The starting design is a nanobody directed at acylphosphatase from Microbacterium hominis. Every structure and binding outcome here comes from computation, not experiment.

Target: MMRVHLVARGGVQGVGYRFTMEAVAARVGATGWVRNRPDGSVEAEVEGSDAAVADVVDWARRGPRGGWVDDVQVEQIAPEGSGVFEIRRDG

Starting design: QVQLVESGGGLVQAGGSLRLSCAASGATLIVIGMTWFRQAPGKEREFVAAVNIRTGGTTYLPSVKGRFTISRDNAKNTVYLQMSSLKPEDTAVYYCGGEYRSITNPSEFYDYWGQGTQVTVSS

Predicted starting complex, target first:
């Protein structure tokens, strides 16, 4: 089990980024969460097999369409044993 | 709260065109962006197009770029998906979604979805 924390910057809000990440995560069997941040970025934690996490991170660097993601910061963190992938709200 | 209602779907022959509409009502929230997704039976939900409301920036699924256009009518709180050169693989239920934020608390985000409109493209 591998878990990463990522922050995606660019034109990533208002473009379906979170919803597409949820679909990718479900397809590859990854769990965790994704949310919009007030500063315009998208933040996520992704947990699963090394291959599943890599697939989600590779997608996250491209986004729904290549060229709109300026940067994705990725940091490995301790697994939590998540059971689902969810979209979180800041409220 | 926001209600989103899709319309404009139907049966069309390959090569044809349709214009989908997504009308928003009841909004007391700031819209950030509007998105179209589609889902065919037995397949995963697929991003189609999005428009960021503040910047006007648009994003498209590569397979529809050049054939589909997302646009917004500022006066009517309505987003459109103009679909041209339709192919059988475009057959799906098309959903609109809206990303919103609170007027009074900038850390509060909301998502709303329509119920979908069917597009069927015959060969």
């Amino acid at each position: 089990m591998m878990r990463v924390h990522l922050v995606a910057r660019g034109g990533v809000q208002g473009v379906g980024y979170r919803f597409t990440m949820e679909a990718v995560a479900a397809r590859v069997g990854a769990t965790g969460w994704v949310r919009n941040r007030p500063d315009g970025s998208v933040e996520a934690e992704v947990e699963g097999s090394d291959a599943a996490v890599a697939d989600v991170v590779d997608w996250a660097r491209r986004g729904p369409r290549g060229g709109w993601v300026d940067d994705v910061q990725v940091e490995q963190i301790a697994p939590e044993g998540s059971g689902v992938f969810e979209i979180r709200r800041d409220g | 709260q926001v209600q989103l209602v899709e319309s404009g779907g139907g049966l069309v022959q390959a090569g044809g065109s349709l214009r989908l509409s997504c009308a928003a009502s009841g909004a007391t929230l700031i819209v950030i962006g509007m998105t179209w997704f589609r889902q065919a039976p037995g397949k995963e939900r697929e991003f189609v197009a999005a428009v960021n409301i503040r910047t006007g920036g648009t994003t498209y699924l590569p397979s529809v770029k050049g054939r589909f256009t997302i646009s917004r009518d500022n006066a009517k709180n309505t987003v459109y998906l103009q679909m041209s050169s339709l192919k059988p693989e475009d057959t799906a239920v098309y959903y609109c979604g809206g990303e919103y934020r609170s007027i009074t608390n900038p850390s509060e985000f909301y998502d709303y979805w329509g119920q979908g409109t069917q597009v069927t493209v015959s060969s």

Residues are numbered sequentially along each chain, not by an antibody scheme. The binder's CDR1 and CDR2 meet the target loop running from Gln13 to Gly16, while its framework residues Phe37 and Trp113 lie against Phe19 on a target helix. CDR3 forms salt bridges with target Arg18 and covers the stretch from Asn36 to Pro38.

Each step mutates the current lead, the best design so far, which at first is the starting design.

## Step 1: Positions 32 and 51

Binder Ile32 rests against target Gln13, and binder Val51 grazes target Gly14. Do Ile32 to Arg and Val51 to Ala together make a stronger binder than the current lead?

Prediction: No, far weaker. The variant has no reliable modelled pose. A long, charged arginine may fit poorly by the loop, or alanine may undersupport CDR2; the effects cannot be separated.

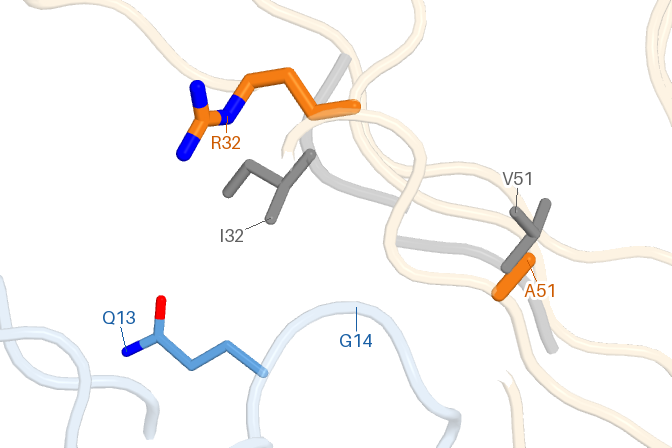
Ile32 to Arg and Val51 to Ala near target Gln13 and Gly14, with old side chains gray, new ones orange and target residues blue. Here and below, any dashes link polar atoms that lie close in one sampled model; the text follows the consensus of the predictions, so the two can differ.

## Step 2: Position 109

Binder Phe109, in CDR3, lies across target Asn36, Arg37, Pro38 and Asp90. In what direction, if any, would Phe109 to Gly move binding?

Prediction: Sharply downward. No convincing complex emerges. Glycine probably leaves this patch uncovered and loosens CDR3.

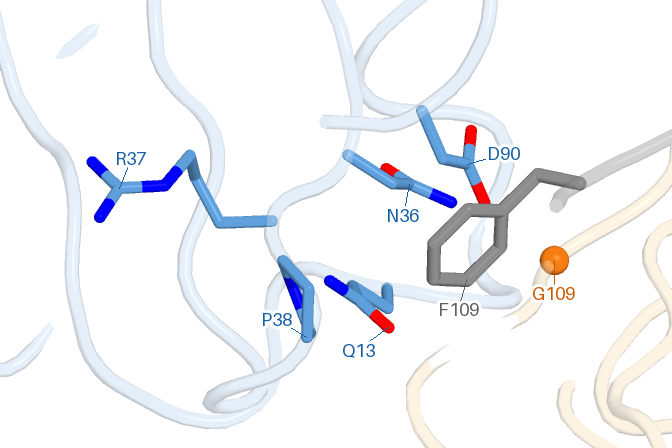
Phe109 to Gly, with target Asn36, Arg37, Pro38 and Asp90.

## Step 3: Position 99

Binder Glu99 forms a salt bridge with target Arg18, hydrogen-bonds to Asn36 and the Gly14 backbone, and touches Phe19. Does Glu99 to Tyr improve, impair or maintain binding?

Prediction: Likely impairs it, severely. The binder's placement becomes uncertain. A bulky, neutral ring presumably cannot replace a carboxylate that serves several polar partners at once.

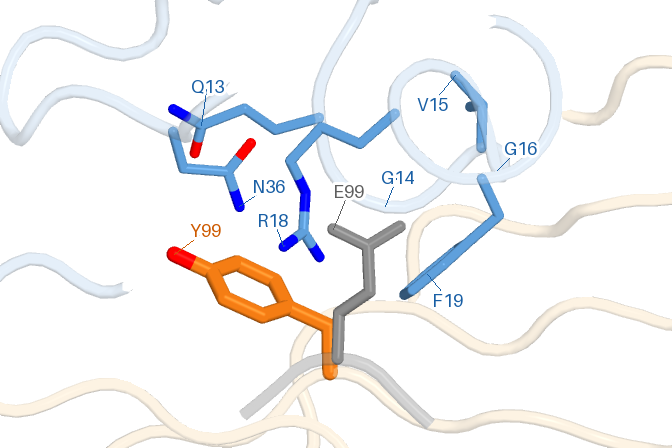
Glu99 to Tyr, with target Gly14, Arg18, Phe19 and Asn36.

## Step 4: Position 57

Binder Gly57, in CDR2, has no lasting contact with the target. Does the Gly57 to Ser variant retain, exceed or fall short of the current lead's binding?

Prediction: Roughly retains it. Serine makes no lasting contact either, so it seems tolerated without adding anything. The mutation is not kept.

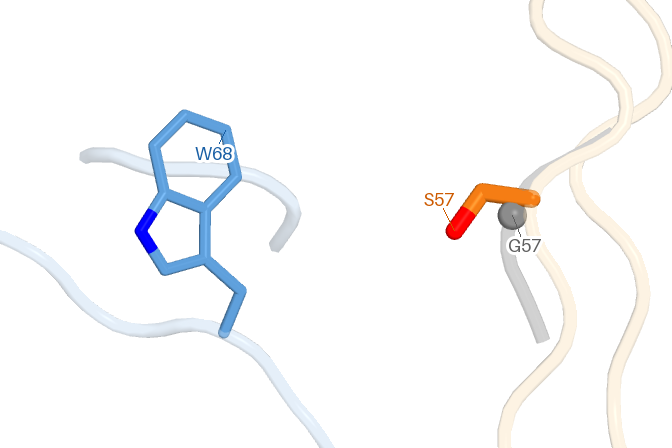
Gly57 to Ser, with target Trp68.

## Step 5: Positions 109 and 111

Binder Phe109 covers the target patch around Pro38, while binder Asp111 pairs with target Arg18 and touches Phe19. Is Phe109 to Asp with Asp111 to Gly an upgrade for binding?

Prediction: No, a major downgrade. The model finds no dependable arrangement. The pair removes both a hydrophobic surface and a salt bridge, and either loss could be responsible.

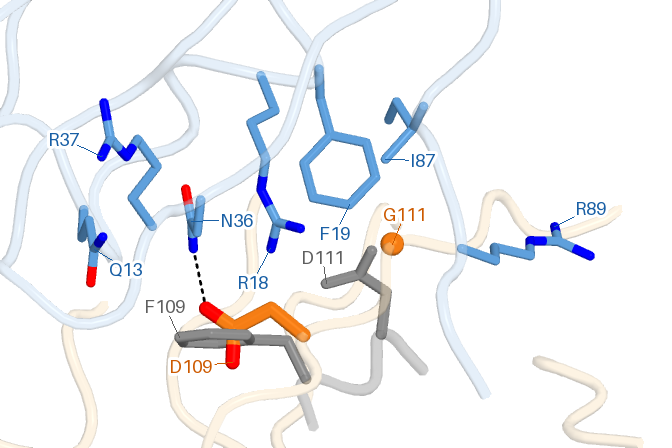
Phe109 to Asp and Asp111 to Gly, with target Arg18, Phe19, Asn36 and Arg37.

## Step 6: Position 32

Binder Ile32 sets a compact, branched side chain against target Gln13. How does Ile32 to Tyr change binding?

Prediction: It erodes binding badly. No trustworthy pose remains, suggesting that the space beside the target loop does not suit a large ring.

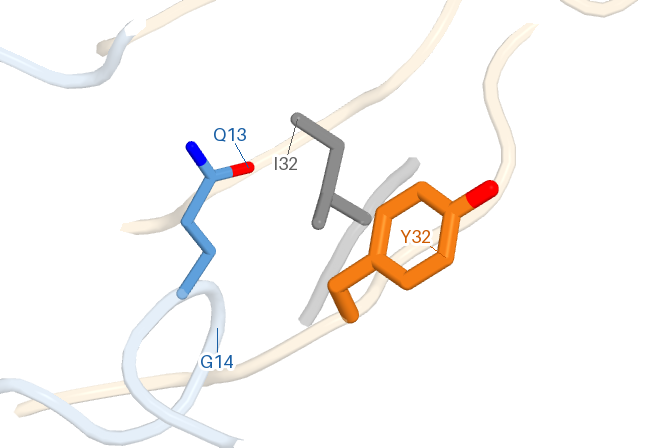
Ile32 to Tyr, with target Gln13 and Gly14.

## Step 7: Positions 51 and 99

Binder Val51 brushes target Gly14, and binder Glu99 links target Gly14, Arg18 and Asn36. Do Val51 to Ile and Glu99 to Arg yield a stronger binder?

Prediction: No, much weaker. The variant cannot be placed with confidence. Putting a positive charge beside target Arg18 is the likelier cause, though the mutation at 51 is not tested alone.

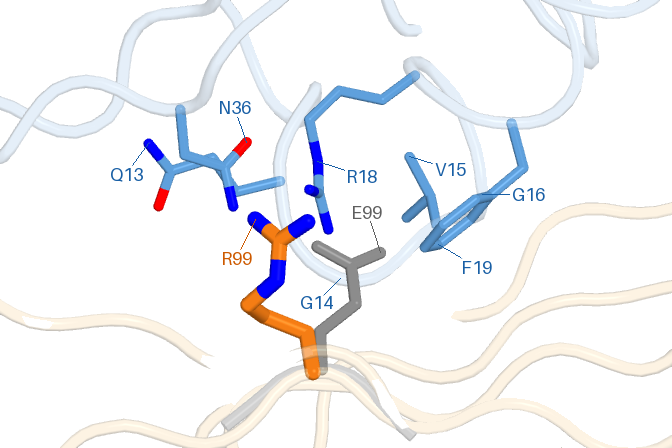
Glu99 to Arg, with target Gly14, Arg18 and Asn36.

## Step 8: Positions 101 and 104

Neither Arg101 nor Thr104 in the binder's CDR3 consistently touches the target. Which way, if at all, would Arg101 to Ile with Thr104 to Ser move binding?

Prediction: Steeply downward. The modelled complex becomes unreliable. Contacts do not explain this, although a change in CDR3's shape might.

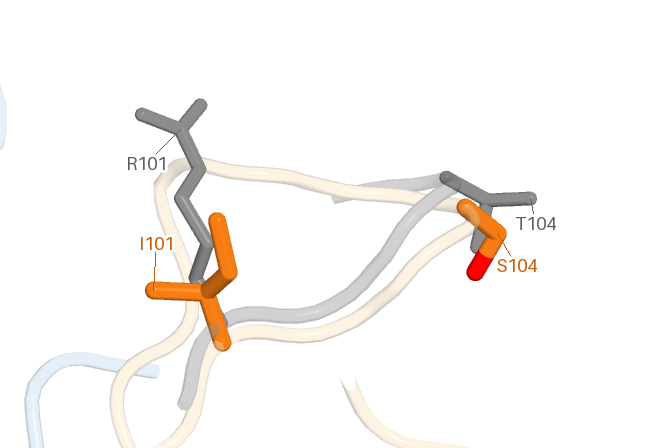
Arg101 to Ile and Thr104 to Ser, with no target residue near enough to draw.

## Step 9: Position 111

Binder Asp111 makes a salt bridge with target Arg18 and sits against Phe19. Is Asp111 to Ser likely to improve, impair or maintain binding?

Prediction: Likely impairs it, greatly. No firm pose is found. Serine is polar but uncharged, so Arg18 appears to need this acidic partner as well as binder Glu99.

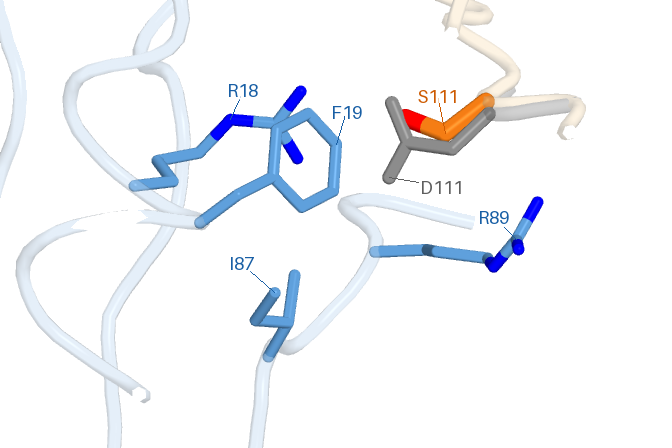
Asp111 to Ser, with target Arg18 and Phe19.

## Step 10: Position 107

Binder Ser107 only skims target Pro38, Asp90 and Gly91. Does Ser107 to His retain, exceed or fall short of the current lead's binding?

Prediction: Retains it, more or less. Histidine leans on Pro38 and hydrogen-bonds to the Gly91 backbone, and binder Phe109 gains a backbone hydrogen bond with target Arg89. These bonds bring no clear gain, perhaps because they merely replace bonds to water. The current lead stands.

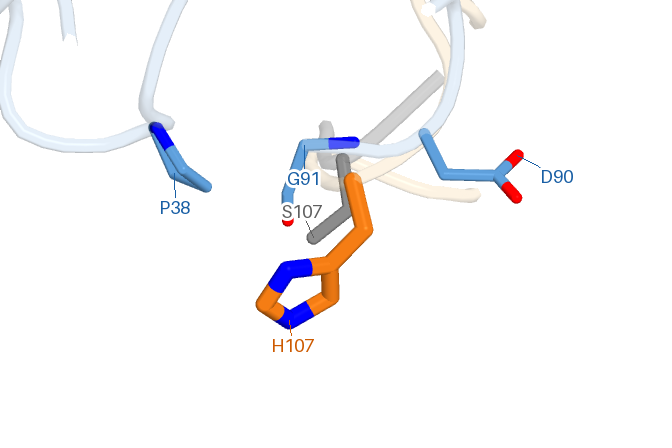
Ser107 to His, with target Pro38, Asp90 and Gly91.

## Step 11: Position 107

Binder Ser107 still lies just within reach of target Pro38, Asp90 and Gly91. Is Ser107 to Lys an upgrade over the current lead?

Prediction: Yes, an upgrade in binding. Lysine settles against Pro38, but so does histidine, so that contact alone is no explanation. Its positive charge may suit nearby Asp90, though no salt bridge appears. This variant becomes the current lead.

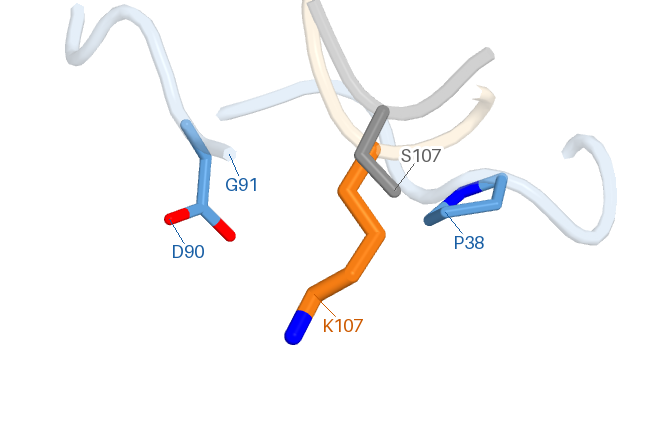
Ser107 to Lys, with target Pro38, Asp90 and Gly91.

## Step 12: Positions 101 and 102

In the current lead, binder Arg101 touches target Pro38 and hydrogen-bonds to its backbone, while binder Ser102 makes no persistent contact. What do Arg101 to Ile and Ser102 to Asp do to binding?

Prediction: They erode it heavily. The pose is again in doubt. Isoleucine's side chain cannot donate a hydrogen bond, and both variants containing Ile101 fare badly. That casts suspicion on it, but each carries a second mutation.

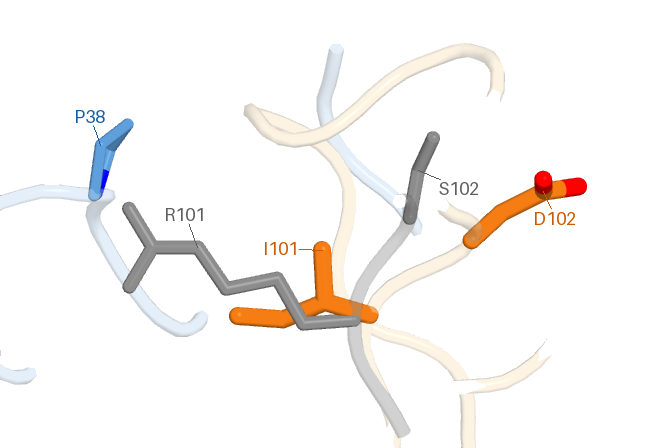
Arg101 to Ile and Ser102 to Asp, with target Pro38.

## Step 13: Positions 35 and 109

Binder Thr35 has no regular target contact, and binder Phe109 covers target Asn36, Arg37 and Pro38. Do Thr35 to Leu and Phe109 to Met make a stronger binder?

Prediction: Yes, stronger. Leu35 reaches target Phe19, as binder Phe47 now does too, while Met109 preserves the phenylalanine's contacts. Fuller hydrophobic burial of Phe19 is a plausible reason, but neither mutation can be credited alone. Both join the current lead.

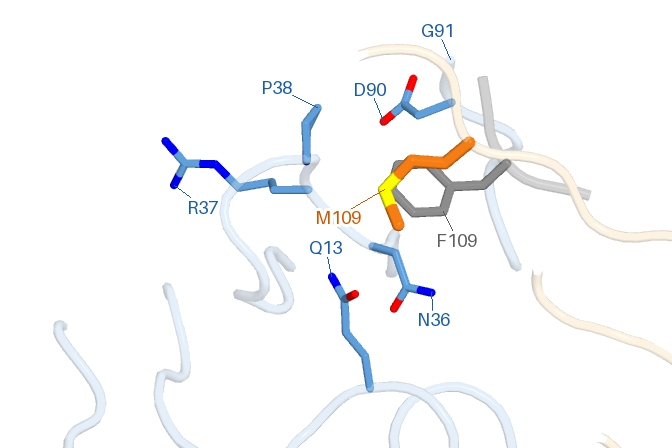
Phe109 to Met, with target Asn36, Arg37 and Pro38.

## Step 14: Position 32

Binder Ile32 continues to press against target Gln13. In what direction, if any, would Ile32 to Leu shift binding?

Prediction: Far downward. Leucine only brushes target Gln13, Gly14 and Asn36, and binder Phe47 loses touch with target Phe19. Leucine matches isoleucine in size but branches farther from the backbone, so exact shape seems to matter here.

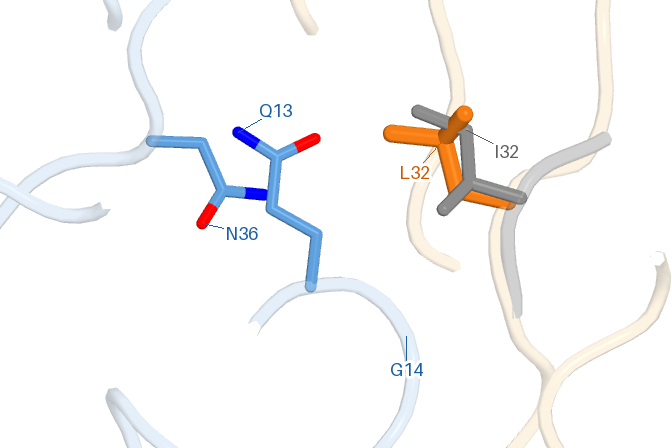
Ile32 to Leu, with target Gln13, Gly14 and Asn36.

## Step 15: Position 55

Binder Thr55, in CDR2, rests on target Trp68 in the current lead. Would Thr55 to Phe improve, impair or maintain binding?

Prediction: Likely improves it. Phenylalanine keeps the Trp68 contact and extends to target Gly11, Val15 and Gly67. Its ring probably covers this largely nonpolar patch better than a small, polar threonine can. The mutation enters the current lead.

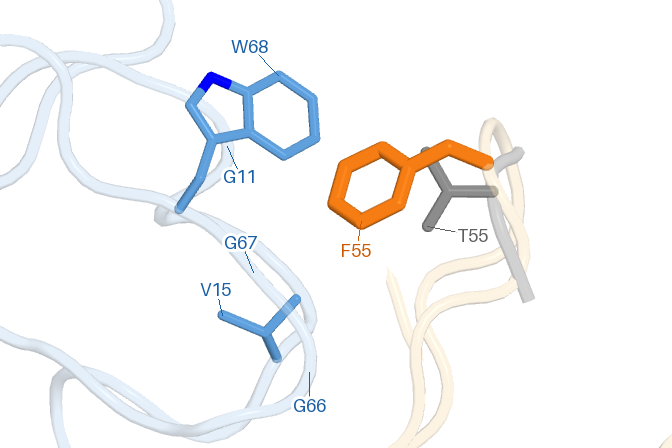
Thr55 to Phe, with target Gly11, Val15, Gly67 and Trp68.

## Step 16: Position 33

Binder Gly33, in CDR1, makes only glancing contact with target Gly14. Does Gly33 to Ile retain, exceed or fall short of the current lead's binding?

Prediction: Falls far short. No credible pose results. A branched side chain may crowd the target loop or distort CDR1, so the current lead is unchanged.

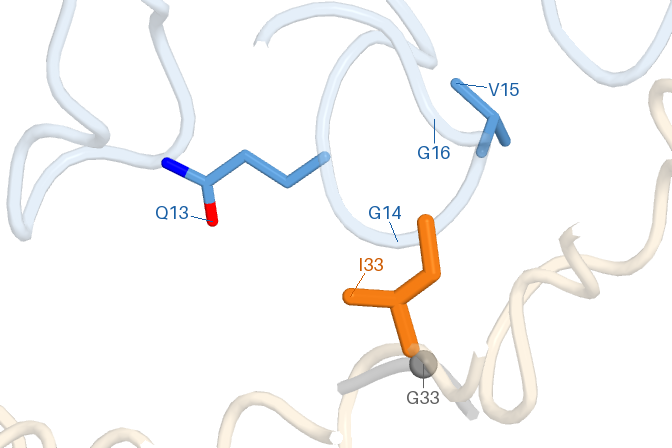
Gly33 to Ile, with the target loop from Gln13 to Gly16.

## What the predictions favor

The best design overall comes from step 15 and carries Thr35 to Leu, Thr55 to Phe, Ser107 to Lys and Phe109 to Met. Its modelled interface is confident, and it is predicted to bind far better than the starting design.

Final design: QVQLVESGGGLVQAGGSLRLSCAASGATLIVIGMLWFRQAPGKEREFVAAVNIRFGGTTYLPSVKGRFTISRDNAKNTVYLQMSSLKPEDTAVYYCGGEYRSITNPKEMYDYWGQGTQVTVSS

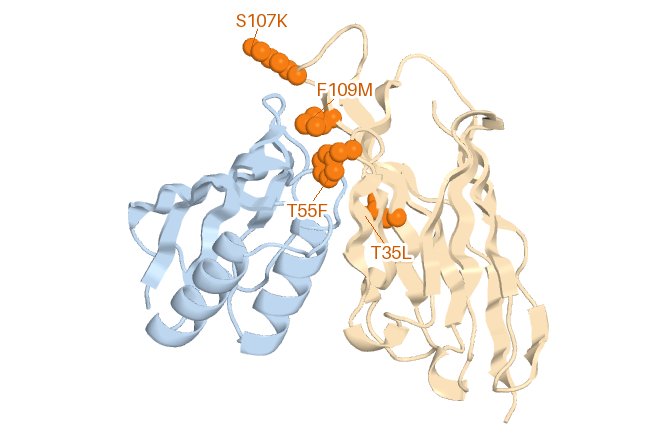
The whole final complex, with the target pale blue, the binder pale orange and side chains that differ from the start as orange spheres.

The predictions favor two acidic binder residues, Glu99 and Asp111, facing target Arg18. They also favor hydrophobic cover on three target patches: binder Leu35, Phe37, Phe47 and Trp113 around Phe19; an aromatic ring at 55 against Val15 and Trp68; and a sizeable nonpolar residue at 109, Met or Phe, over Asn36 to Pro38.

Beside the target's Gln13 to Gly16 loop, close fit appears decisive, with isoleucine preferred at binder position 32 and glycine at 33. Lysine is favored at 107, although it holds no clear contact in the final model, and Arg101 is safest left alone.

The changes to avoid are removing or reversing either charge facing target Arg18, stripping the side chain from binder position 109, and adding bulk or altering shape at 32 and 33.